Side-chain changes in a minibinder against DinB

The target is the damage-inducible protein DinB from Cytophagaceae: MDHYKSLIEYNIQSNQRVLAQLRDFPQPDFEKELGGSFPSLKLTIRHLLESDWLWLKRWQGEPLAMLPAHWITNSVEEIQAIWEPIQDDIESYFSICLPDQLERSVRFTTKKGDTYALLLWQTINHVVNHGTYHRGQITNMVRMLGYQPVVTELFLFFNENNRVEQSNTLS

The starting minibinder is: SYADEVEELIENAESDDEKEFLKLFLKAVEALENGDKAAYQEYAQEMAQFGGLLSKYRDLMKEFLADQGYNY

In silico complex, binder last:
Amino acid sequence: MDHYKSLIEYNIQSNQRVLAQLRDFPQPDFEKELGGSFPSLKLTIRHLLESDWLWLKRWQGEPLAMLPAHWITNSVEEIQAIWEPIQDDIESYFSICLPDQLERSVRFTTKKGDTYALLLWQTINHVVNHGTYHRGQITNMVRMLGYQPVVTELFLFFNENNRVEQSNTLS
Amino acid sequence: SYADEVEELIENAESDDEKEFLKLFLKAVEALENGDKAAYQEYAQEMAQFGGLLSKYRDLMKEFLADQGYNY
């Protein structure tokens, strides 16, 4: 369970760091269409928010939950206000899971109506991999706009955690 | 005990939703202390549907789980 919780923490922290950088961007840069599957920073970030919410609902046993129609996601601040409580709920969900739950089946239905069943640990790996994939797209868009992207590589997250653990042990 | 601590939190709860959540928490604590992991998981799944309240009590739950031998 510790390894999977660490991956969830990495994914959340990385998204928070990216969003914090994007808050300083002019709104036209946040909205600029640069090509690709989600052609702007705004649409790519919105997709990550939506993915986190849908997976939280699936883990909570609501696999047919629909995206809320009332979400206002025009600015980084609006997205952060919606996303932060979702991220906190994701962390809290995994803070109470016993290791035996990693092998439980998670059933869900996609937007197209297809039904899947995956093990909980497989869903965790998917969510973290999906976040990393889209942060790669965000990194490229940030560079195309002429900015230096924040660094969100997984080994740097583990290295920071190892320093914290060593400091707490030596205290 | 953790059960005693959660019972005190129930007595001081500020809303009906917080009371309902904390009663589930108490049941989860008692289930795991008795070695009933299946019952614990059922209560934990119900607790997870209380947005914000699980977050409010997350540290106490992690402390309890560590006392039960789970690494957090």

All structures and outcomes here are computed predictions, not laboratory measurements.

Variant 1. The first change is Q41N in binder helix 3, where the glutamine rests against target Q101. The binder is predicted to hold on more tightly than the starting design does. N41 keeps Q101 and adds a hydrogen bond to target D100, although binder L32 loses target L98. The shorter side chain probably places its amide better for the carboxylate. This becomes the reference.

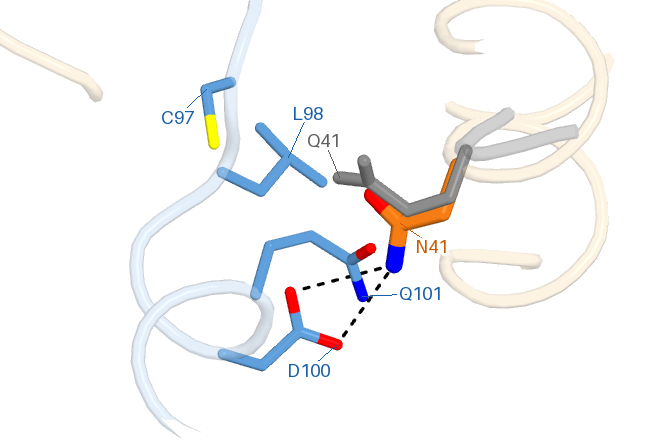
Q41N beside target L98, D100 and Q101, with the old side chain gray, the new one orange and the target's residues blue. The close-ups each come from a single predicted structure, whose polar contacts are dashed; the text follows the consensus of the predictions, so the two can differ.

Variant 2. Next come N41Q, G51K and Y70V. N41 bonds to target D100, G51 in helix 4 grazes target D89, and loop residue Y70 covers target L98 and P99. What follows for predicted binding is severe impairment. Q41 trades D100 for the L98 backbone, K51 still only grazes D89, and V70 misses P99. Binder A44 and Y72 also shed contacts. The lost D100 bond and lost ring are both plausible causes, and the reference stays.

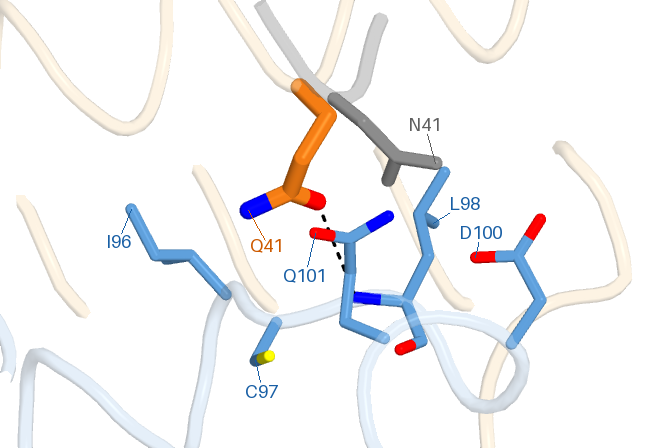
N41Q near target L98, D100 and Q101.

Variant 3. Y40L replaces a helix 3 tyrosine that lies against target L98 and hydrogen-bonds to the backbone of target I96. Modelled binding appears greatly diminished. No reliable bound arrangement emerges, so there are no new contacts to read. Leucine has neither the hydroxyl nor the reach of tyrosine, which suggests that Y40 is an anchor. It stays.

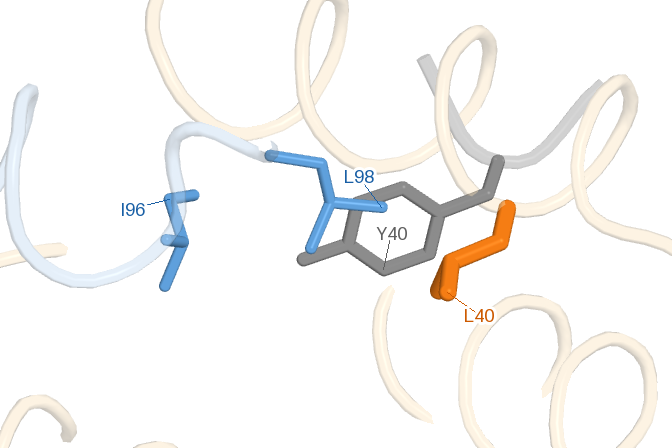
Y40L with target I96 and L98.

Variant 4. This combines L54F, L65F and Y72L. In helix 4, L54 touches target S92 and I96, and L65 touches I96. Terminal Y72 lies across target M1, K5 and S95 to C97, bonding to the C97 backbone. What you get is a steep decline in predicted binding. Both phenylalanines keep the old partners, but L72 only brushes K5. Binder S55 loses its bond to target D88, while binder R58 gains target E91. The detached tail or crowding by the rings could be responsible, and all three changes are dropped.

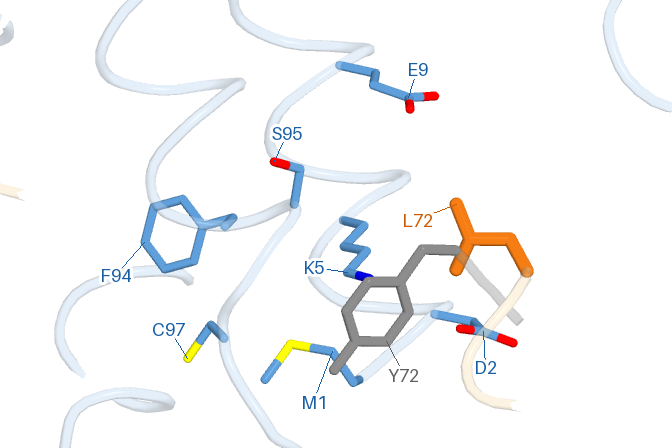
Y72L among target M1, K5, S95 and C97.

Variant 5. Here the changes are E5I, N34A and Q49K. Binder E5 and N34, in helices 1 and 2, have no stable target partner, while Q49 in helix 3 bonds to the backbone of target Q60. The binder is expected to hold the target about as firmly as the reference. I5 and A34 remain off the interface and K49 only skims Q60, so that bond looks dispensable. Nothing is kept.

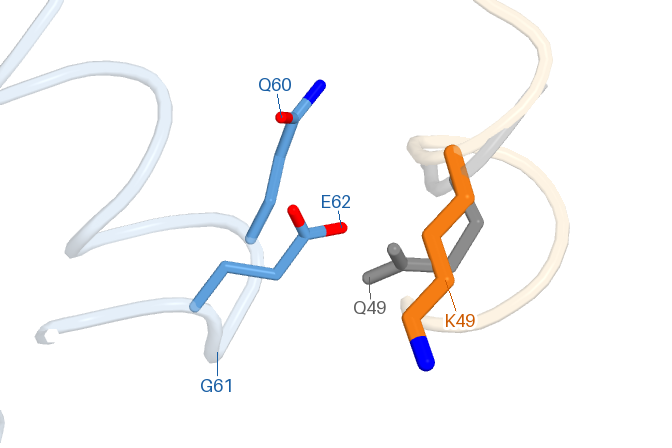
Q49K next to target Q60, G61 and E62.

Variant 6. L60F alters a helix 4 residue with no regular target contact. The computed outcome against the reference is a wash. F60 does not engage the target either, which probably explains the tolerance. Elsewhere, binder R58 picks up target E91 and binder K62 leaves target S95. The leucine stays.

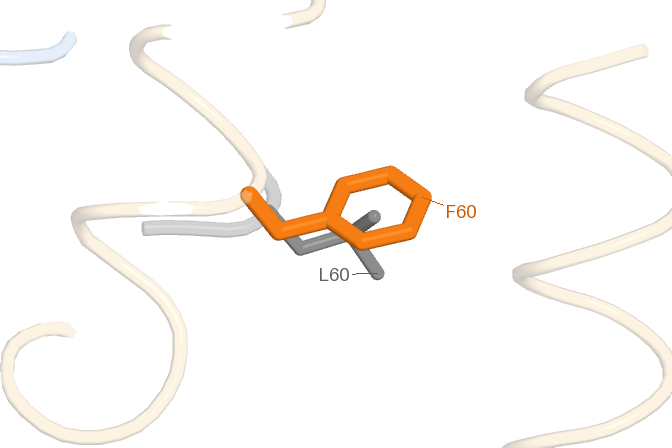
L60F, with no target residue close enough to draw.

Variant 7. N41F, Q45N and A48L all fall in helix 3. N41 bonds to target D100, and Q45 to target Y93 and the W59 backbone. A48 sits against Y93 and bonds through its backbone to target Q60. The binder is predicted to hold on far more loosely. F41 touches target Q101 and R104, N45 loses its partners, and L48 presses against target Q60, Y93 and I96. Binder Q49 loses Q60, while binder K37 gains a D100 salt bridge. The added bulk seems a poor trade for the hydrogen bonds, though no single change can be blamed. The set is discarded.

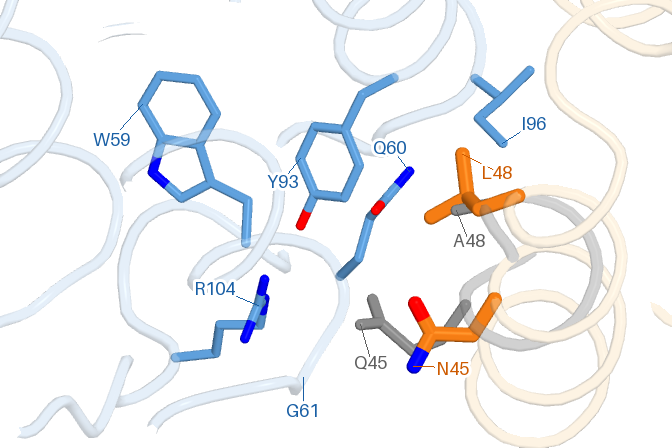
A48L and Q45N around target W59, Q60, Y93 and I96.

Variant 8. Q49K now appears alone, replacing the glutamine bonded to the target Q60 backbone. There is no net effect on predicted binding. K49 makes only glancing contact with target Q60 and E62, again suggesting that the bond matters little. The reference is unchanged.

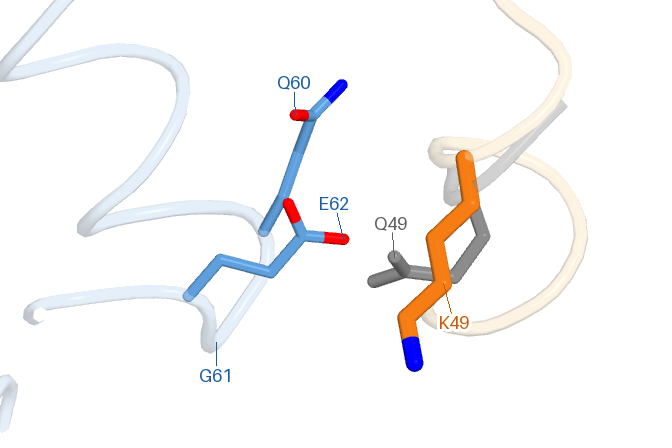
Q49K alone, facing target Q60, G61 and E62.

Variant 9. Q49K is joined by L53I and Y72N. Q49 bonds to target Q60, L53 in helix 4 has no steady partner, and Y72 spans target M1, K5 and S95 to C97. Modelled binding appears enhanced. N72 hydrogen-bonds to the target's S95 and C97 backbone, and its own backbone bonds to target K5. K49 skims Q60, I53 stays clear, and binder S55 loses target S92. Since Q49K alone is neutral, these polar contacts, which leucine at 72 lacks, are an attractive explanation, but L53I may contribute. All three enter the reference.

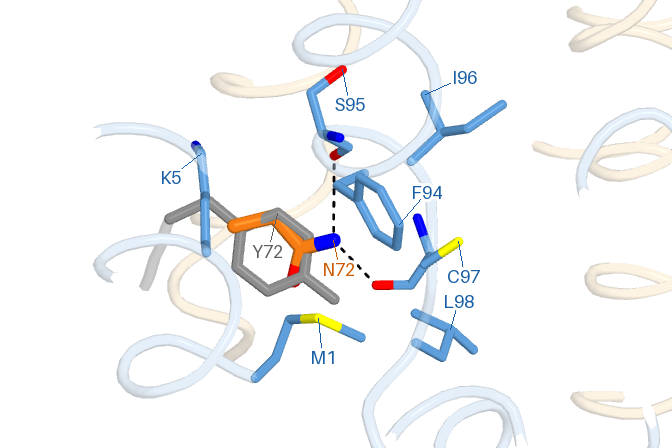
Y72N with target K5, S95 and C97.

Variant 10. The changes are K37V, A48S and D59P. K37 in helix 3 leans on target L98, A48 meets target Q60 and Y93, and D59 in helix 4 has no lasting target contact. The result is an improvement in predicted binding. V37 only grazes target L98 and D100, S48 keeps alanine's contacts, and P59 makes none. Binder Q45 and K49 settle against Q60, R58 gains a salt bridge to target E91, and K62 no longer sits near the like-charged target K5. However, binder Q45 loses Y93 and L65 loosens from target I96. A small repositioning may be at work, since the new side chains' own contacts explain little. This is the new reference.

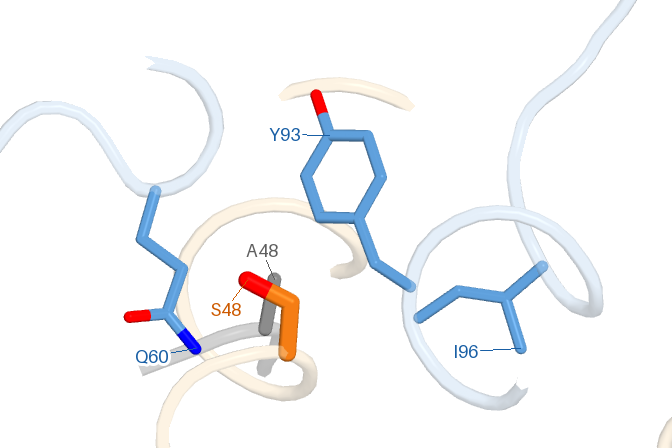
A48S near target Q60, Y93 and I96.

Variant 11. A44V enlarges a helix 3 alanine that sits against target I96. The binder is expected to hold the target less firmly. V44 still touches I96 and binder K49 meets target E62, but binder R58 loses its E91 salt bridge. The branched side chain is probably too bulky for this close fit, so alanine stays.

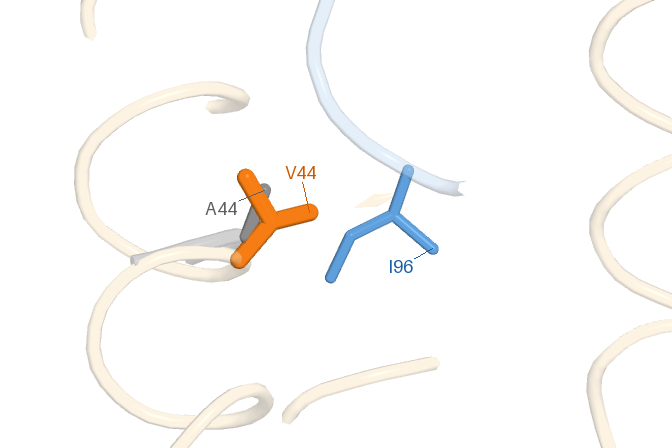
A44V against target I96.

Variant 12. This one carries V6A, V37K and G51S. V6 in helix 1 is off the interface, V37 brushes target L98 and D100, and G51 brushes target D89 and S92. The computed comparison comes out about even. A6 makes no contact, K37 returns to L98, and S51 hydrogen-bonds to D89. Binder L65 regains target I96, while R58 shifts from target S95 toward E91. The extra contacts bring no evident benefit, and the changes are not kept.

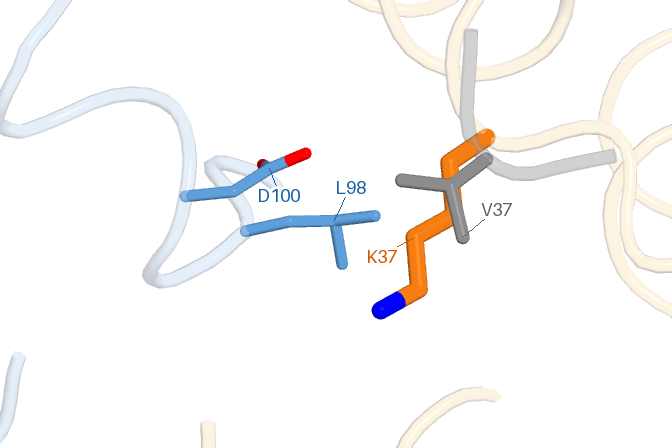
V37K beside target L98 and D100.

Variant 13. S55D, M61L and L65Y all lie in helix 4. S55 bonds to target D88, M61 rests on target I96, and L65 lightly touches target S95, I96 and L98. The binder is predicted to hold on much more loosely. L61 keeps I96, and Y65 contacts I96 and L98. D55 bonds to target S92 but puts a negative charge beside D88, and binder R58 loses its salt bridges to D88 and E91. Charge repulsion is the likeliest cause, though it is not isolated. The reference stands.

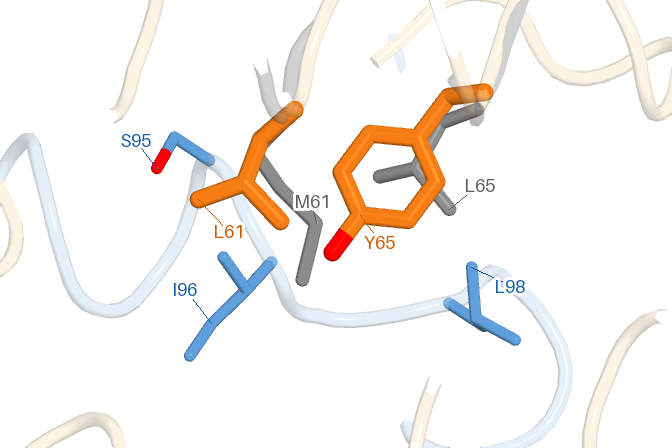
L65Y and M61L over target S95, I96 and L98.

Variant 14. K23E reverses a charge in helix 2, at a position with no steady target partner. Predicted binding is essentially unchanged. E23 also stays out of contact, presumably too distant for its charge to matter. The lysine is retained.

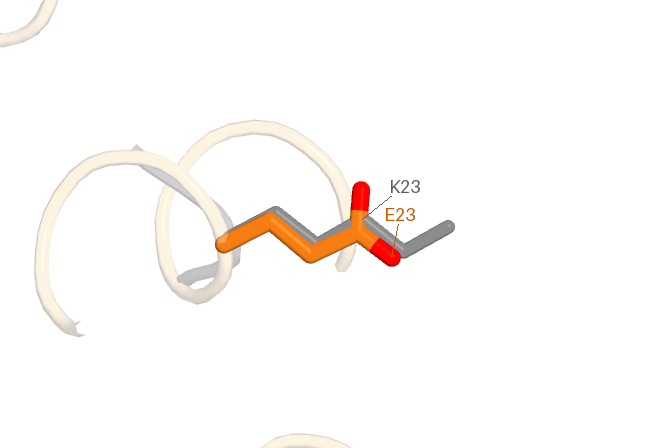
K23E, with no target residue within drawing range.

Variant 15. The changes are Y40V, K49Q and L65V. Y40 engages target L98 and the I96 backbone, K49 touches target Q60 and forms a salt bridge with E62, and L65 skims target S95, I96 and L98. Modelled binding appears sharply diminished. V40 keeps L98 but loses the hydrogen bond, Q49 bonds to the Q60 backbone, and V65 touches I96 and L98. Among other shifts, binder L54 leaves I96 as M47 reaches it. Given the Y40L result, losing the tyrosine is the leading suspect. These changes are dropped.

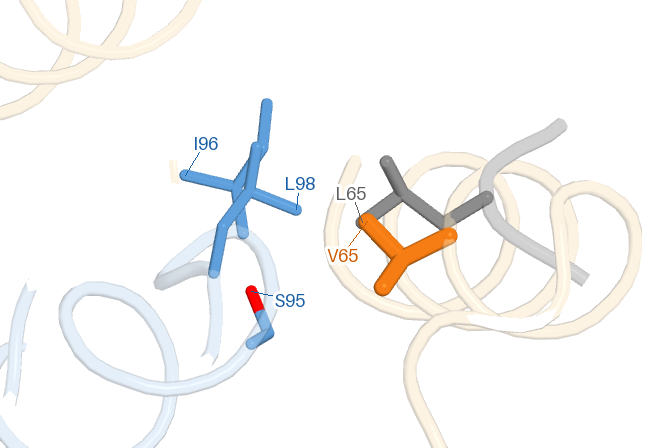
L65V near target S95, I96 and L98.

The best design is variant 10, carrying K37V, N41 from Q41N, A48S, Q49K, L53I, D59P and Y72N. It is predicted to bind far better than the start, with a confidently modelled interface.

Its sequence is: SYADEVEELIENAESDDEKEFLKLFLKAVEALENGDVAAYNEYAQEMSKFGGILSKYRPLMKEFLADQGYNN

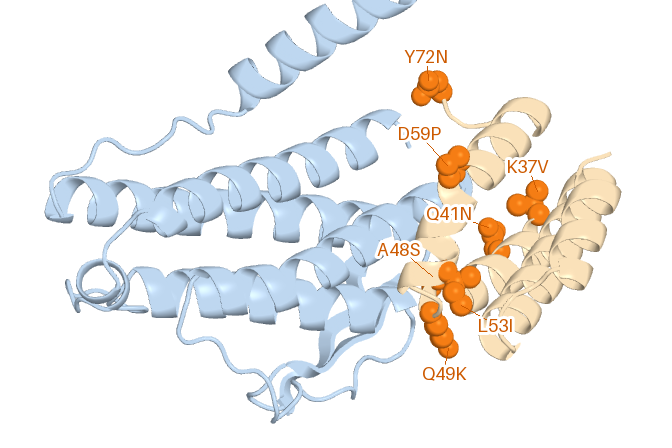
The final complex, with the target pale blue, the binder pale orange and side chains that differ from the start as orange spheres.

The predictions favor a binder that covers target I96 and L98 closely and surrounds them with well-placed polar groups. The clearest preferences are tyrosine at binder position 40, asparagine at 41 for target D100, and alanine at 44. Binder L54 and M61 complete the cover of I96, and Y70 covers L98 and P99. Q45 and a small residue at 48 suit the target's W59, Q60 and Y93, while S55 and R58 complement its acidic D88 and E91. Those residues are only changed in groups, or never for R58, so their individual roles are less certain. The same goes for N72, which accompanies a gain but is not among the final model's firm contacts.

Position 49 accepts glutamine or lysine, and the changes at 5, 6, 23, 34 and 60 make little predicted difference. The predictions argue against aliphatic replacements for Y40, extra bulk at 44 and, more tentatively, a large residue at 48 or an acid at 55.